# Tuning a minibinder against a Ser/Thr protein phosphatase

The target is a Ser/Thr protein phosphatase family protein from Alcanivoracaceae, possibly a single domain of it: MIIHPLSDLHNELYRRAEPPVAIPDIPETDADLIVLAGDIDTGDRGVQWAVEQSEKHDKPVLYVPGNHEYYRHDIQDNLAAMRQRAEGTRVHVLDRDQAVIGGIRFLGCTLWTDYLAYDGENRDEPMAMAAERMPDHQLITIEGVPFLPEHALALHQAAIEWLDRRIAEPFDGPTVVISHHGPAGACCHPVFSPGPLDGAFFSRLEDRIGLVDLWIHGHTHLSLDLPVGEGRLISNQSGYRGETSGFDWNKTVSVPA

The starting design is a helical minibinder of 63 residues: MFNFNKLFEKFKVNEDILIILTDYVFRKGIDPEALEELYKTISENSNKKLKSLDDIVEILKKL

The binder's helix 2 lies across the site. At its near end, binder E15 and D16 form salt bridges with target R72 and R16. In the middle, binder I19 touches target Y71 and L139, I20 touches L13 and Y240, and D23 hydrogen-bonds to Y240. Farther along, binder Y24, R27 and K28 gather around target F192. On the flanks, binder F2 and F4 meet target Q138, while binder L53, in helix 4, meets target R241.

Every structure here is a model, so read each effect on binding as a prediction rather than a measurement. Each mutant is compared with the parent, the leading design at that point. All mutations are in the binder.

## F4N

Is the target predicted to be bound less tightly after F4N?

Result: Yes, less tightly. In the parent, F4 in helix 1 rests against target Q138 and L139, and its backbone hydrogen-bonds to Q138. The mutant cannot be placed reliably on the target, so its contacts are unknown. A small, polar asparagine is probably a poor cover for the hydrophobic L139. The parent stays.

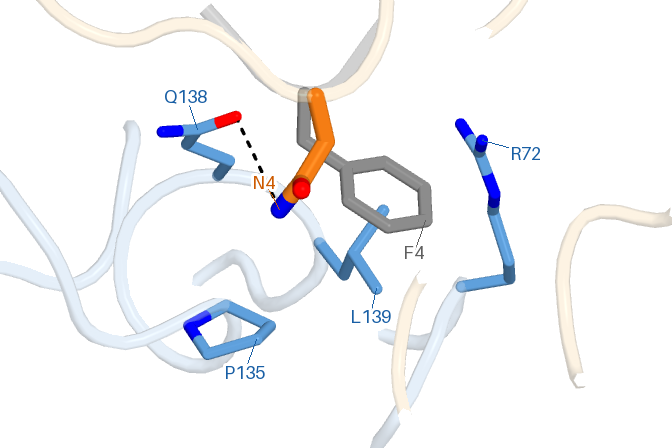
F4N near target R72, P135, Q138 and L139, with the old side chain in gray, the new one in orange and the target's residues in blue. These views use one predicted model apiece and draw its polar contacts as dashes; the text counts only contacts that most of the models share.

## L53I

Does L53I improve or worsen predicted binding?

Result: Neither; it looks neutral. L53 touches target R241 and E243 and shares a backbone hydrogen bond with R241. Isoleucine still touches R241 and picks up target L13, but lacks the hydrogen bond and the E243 contact. Binder F2 also stops leaning on target Q138. The gains and losses may offset each other, and L53 remains.

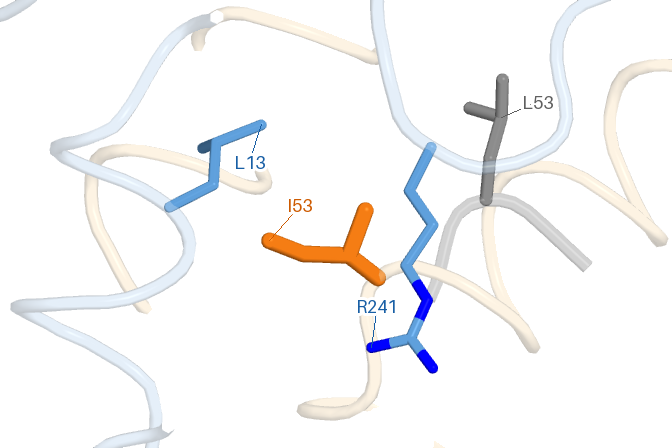
L53I beside target L13 and R241, with the old binder laid onto the new pose.

## V13I

After the V13I mutation, does computed binding go down?

Result: No, it stays level. Binder position 13 lies in the loop before helix 2, and neither valine nor isoleucine makes a lasting contact with the target. The extra methyl group seems to have nothing there to touch, and the mutation is not kept.

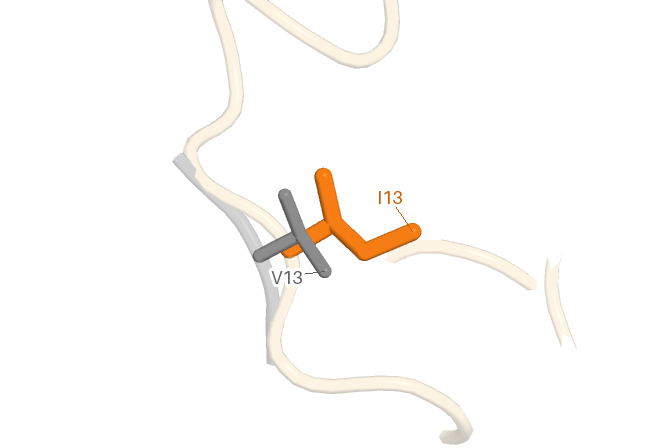
V13I, with no target residue near enough to be drawn.

## K49Y

Would you label K49Y a gain, a loss or neutral for predicted binding?

Result: Neutral. Trading a positive charge for an aromatic ring is a big chemical change, but in these models neither residue engages the target consistently from this loop. That probably explains the flat outcome. The parent keeps K49.

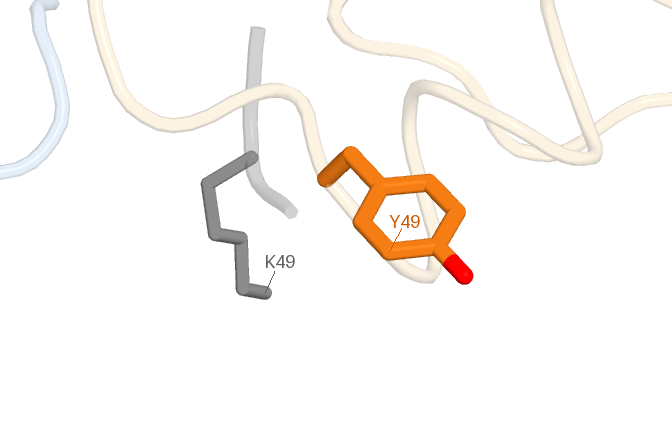
K49Y, with the old binder laid onto the new pose and no target residue near enough to be drawn.

## I20Q

Is I20Q a good idea or a bad idea for binding?

Result: Neither, really; modelled binding holds steady. I20 sits against target L13 and Y240, and glutamine touches the same residues. Its methylene groups may supply enough nonpolar surface to stand in for isoleucine. Elsewhere, binder F2 no longer rests on target Q138, while binder D16 is no longer close to the like charge of target E12. I20 is retained.

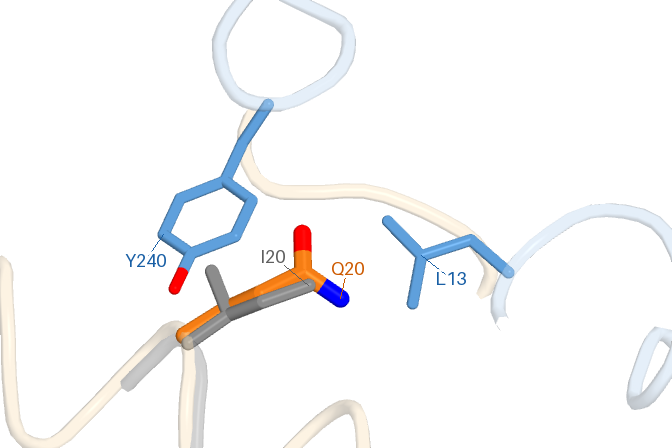
I20Q with target L13 and Y240.

## I19V and D23F

Is the mutant with I19V and D23F expected to bind better than the parent, worse, or the same?

Result: Worse. The parent's I19 contacts target Y71 and L139, and D23 hydrogen-bonds to target Y240. The mutant yields no trustworthy arrangement of the complex. Valine shortens a hydrophobic side chain, and phenylalanine puts a bulky ring in place of a hydrogen-bond acceptor. Either could be responsible, and both are dropped.

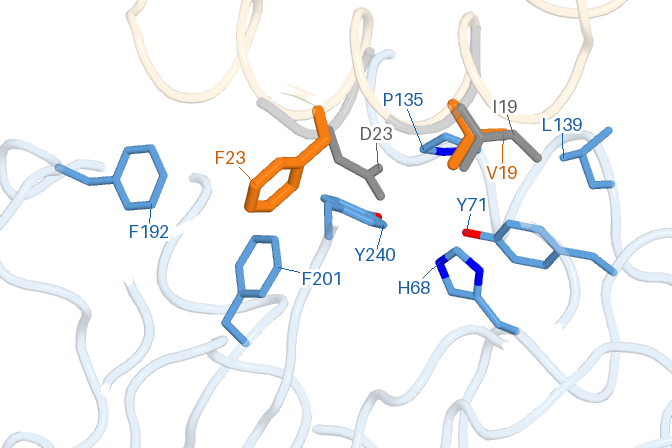
I19V and D23F among target H68, Y71, P135, L139, F192, F201 and Y240.

## E15K and I19M

Will the target be bound less tightly in the model after E15K and I19M?

Result: Yes, far less tightly. Binder E15 forms a salt bridge with target R72, and lysine would bring a positive charge toward that arginine. Methionine replaces the branched I19 with a longer, more flexible chain beside target Y71 and L139. Charge repulsion is a plausible cause, but the mutant's position on the target is uncertain and the mutations are not tested separately. The parent stands.

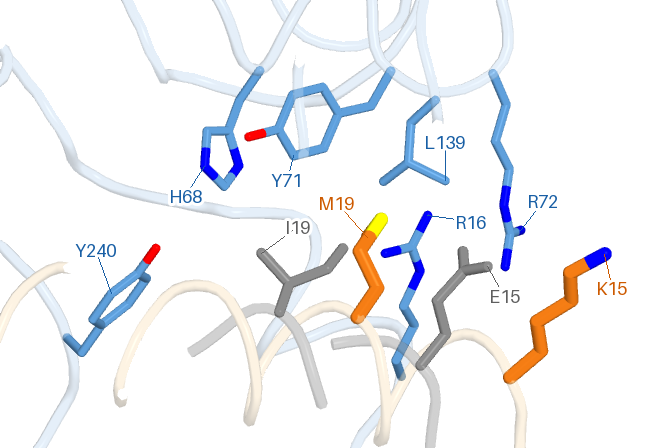
E15K and I19M near target R16, H68, Y71, R72, L139 and Y240.

## F26Y

Can you tell whether F26Y improves or worsens predicted binding?

Result: It worsens it. F26, late in helix 2, lies against target R133, and tyrosine does the same, so the contacts do not explain the loss. The added hydroxyl may be awkward to accommodate, but that is a guess. F26 stays.

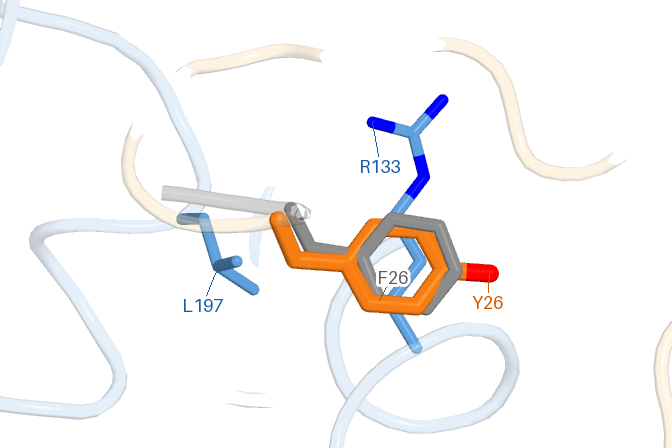
F26Y with target R133 and L197.

## D23E

Does predicted binding go down after the D23E mutation?

Result: No, it goes up instead. D23 hydrogen-bonds to target Y240. Glutamate preserves that bond and also touches target F201. One more methylene group probably lets the side chain reach farther into the site while offering the same carboxylate. This mutant becomes the parent.

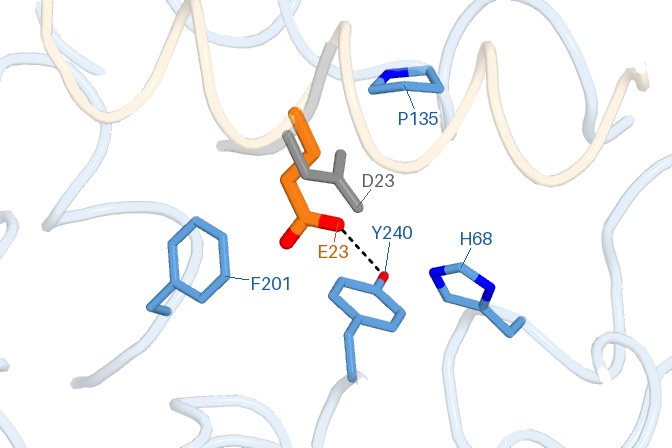
D23E among target H68, P135, F201 and Y240.

## F4R

Is F4R a gain, a loss or neutral for computed binding?

Result: A loss. Arginine keeps the backbone hydrogen bond to target Q138, adds hydrogen bonds to Q138 and the backbone of target R133, and touches target P135. Binder I19 also gains contact with P135. However, the packing of F4 against target Q138 and L139 disappears, as does that of binder F2 against Q138.

Taken with F4N, this suggests that nonpolar cover for L139 is worth more here than extra hydrogen bonds, for which water competes. The mutation is discarded.

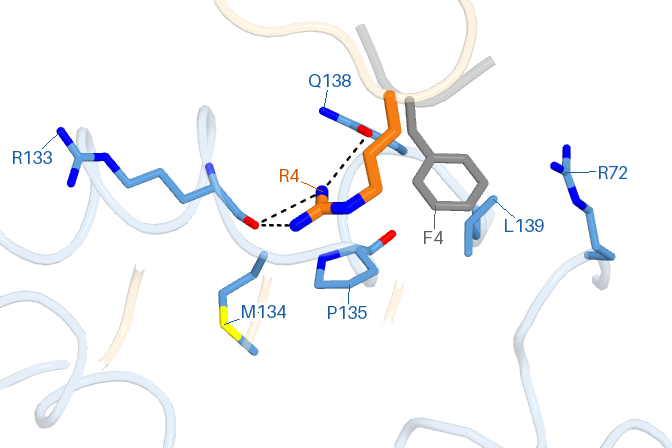
F4R near target R72, R133, M134, P135, Q138 and L139.

## F4I and L53P

Are F4I and L53P together a good idea or a bad idea for binding?

Result: A good idea; predicted affinity rises. Isoleucine keeps the contacts of F4 with target Q138 and L139, including the backbone hydrogen bond, and adds target P135. In the current parent, L53 touches target L13, Y14 and R241, and so does proline. Elsewhere, binder I19 gains P135, while binder N5 loses its hydrogen bond to target R72 and binder D16 loses contact with target L13.

Isoleucine may fit the nonpolar patch more closely, and proline often suits the start of a helix, but neither mutation can take the credit alone. Both pass into the new parent.

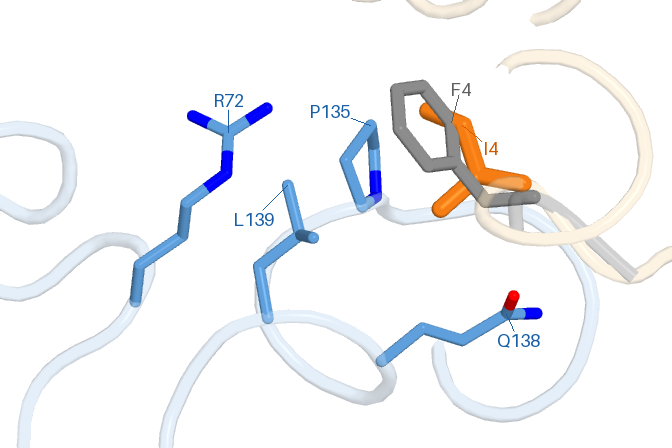
F4I, from the double mutant, with target R72, P135, Q138 and L139.

## K51L

Is K51L predicted to bind better than the parent, worse, or the same?

Result: The same. In this parent, loop residue K51 touches target E18 and shares a backbone hydrogen bond with it. Leucine has no persistent partner on the target. Other contacts shift too: binder N5 gains hydrogen bonds to target R72 and Q138, for example, while binder V57 leaves target R241. The link from position 51 to E18 appears dispensable, or its loss is compensated. K51 remains.

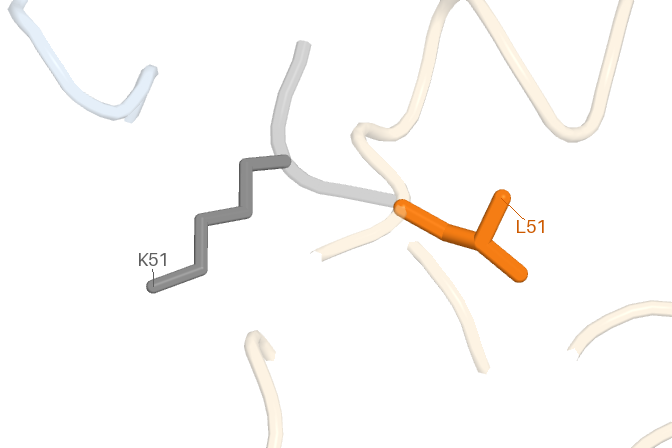
K51L, with the old binder laid onto the new pose and no target residue close enough to be drawn.

## P53T

Do you expect the model to show the target bound less tightly after P53T?

Result: No, about equally tightly. Proline touches target L13, Y14 and R241, whereas threonine reaches only L13. Binder R27 also loses its hydrogen bond to the backbone of target T220, while binder N5 gains bonds to target R72 and Q138. As with L53I, the position seems to tolerate a modestly sized substitute, and proline does not look essential. It stays in the parent nonetheless.

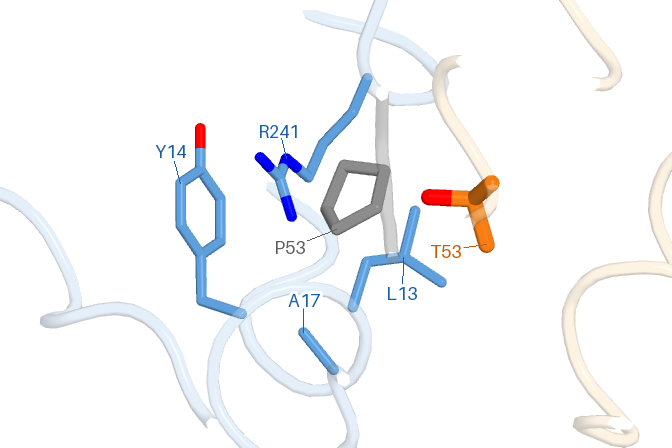
P53T beside target L13, Y14, A17 and R241.

## E15P and P53F

Do E15P and P53F together improve or worsen modelled binding?

Result: They worsen it. Proline at binder position 15 gives up the salt bridge with target R72 and finds no other partner. Phenylalanine at 53 touches target Y240 in place of L13, Y14 and R241. The missing salt bridge would fit the earlier loss involving E15K, but the large ring may also sit poorly. The two effects cannot be separated, and neither mutation is kept.

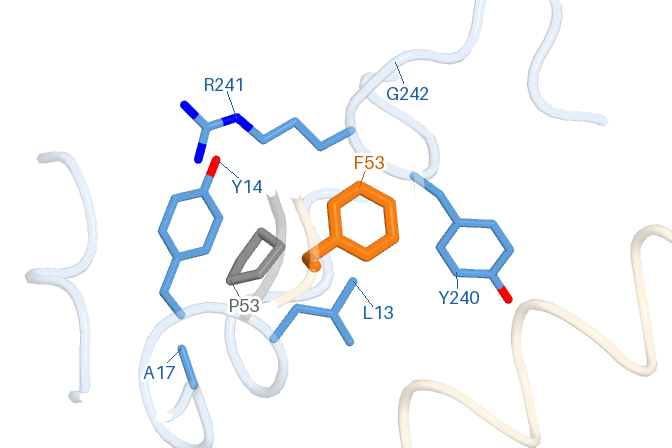
P53F, from the double mutant, near target L13, Y14, A17, Y240, R241 and G242.

## Y24W

After Y24W, does the predicted binding go down?

Result: No, it goes up. In the parent, Y24 in helix 2 lies against target F192 and E243. Tryptophan keeps both contacts and adds a hydrogen bond to E243. Its indole offers a broad aromatic face and an NH donor, which probably suits a spot where a phenyl ring neighbors a carboxylate. Among other shifts, binder N5 gains hydrogen bonds to target R72 and Q138, while binder N14 loses one to the backbone of target R16. Y24W is carried forward.

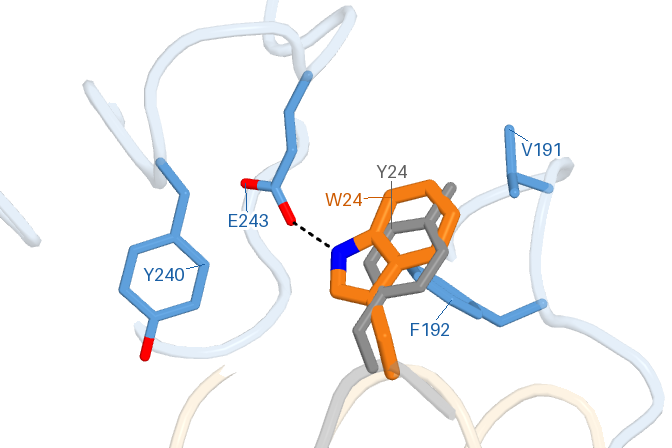
Y24W with target V191, F192, Y240 and E243.

## The resulting design

The best design carries F4I, D23E, Y24W and L53P: MFNINKLFEKFKVNEDILIILTEWVFRKGIDPEALEELYKTISENSNKKLKSPDDIVEILKKL

It is predicted to bind far better than the starting design, and its interface is modelled with confidence. In this complex, binder E23 hydrogen-bonds to target H68 as well as Y240 and lies against P135 and Y240. Binder D54 forms a salt bridge with target R241.

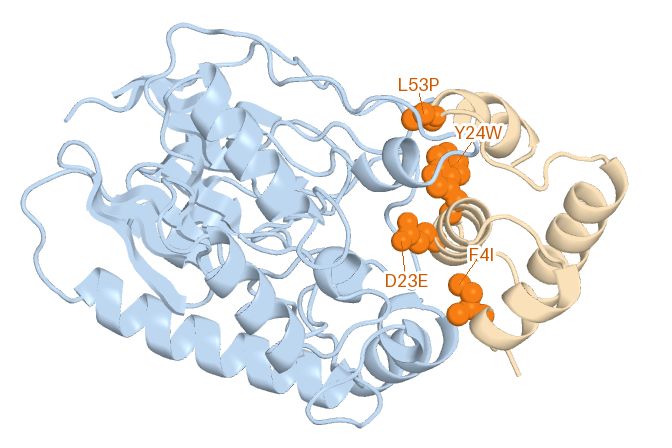
The whole final complex, with the target in pale blue, the binder in pale orange and the side chains that differ from the start as orange spheres.

## What this target wants

The predictions favor an interface carried by helix 2. Binder position 23 does best with a glutamate reaching toward target Y240 and H68, and position 24 with a tryptophan that meets F192 and hydrogen-bonds to E243. Phenylalanine is preferred to tyrosine at 26, beside target R133. Keeping E15 opposite target R72 and I19 against Y71 and L139 looks prudent, although both are changed only in double mutants.

In helix 1, the models favor a hydrophobic residue at position 4, such as isoleucine, covering target P135, Q138 and L139. Position 53 accepts several small or medium side chains, position 20 tolerates glutamine, and the substitutions tried at loop positions 13, 49 and 51 make little predicted difference.

The predictions argue against polar or charged residues at position 4 and, less certainly, against losing the acid at 15 or putting a bulky ring at 23 or 53. They tend to favor mutations that keep existing contacts and extend them.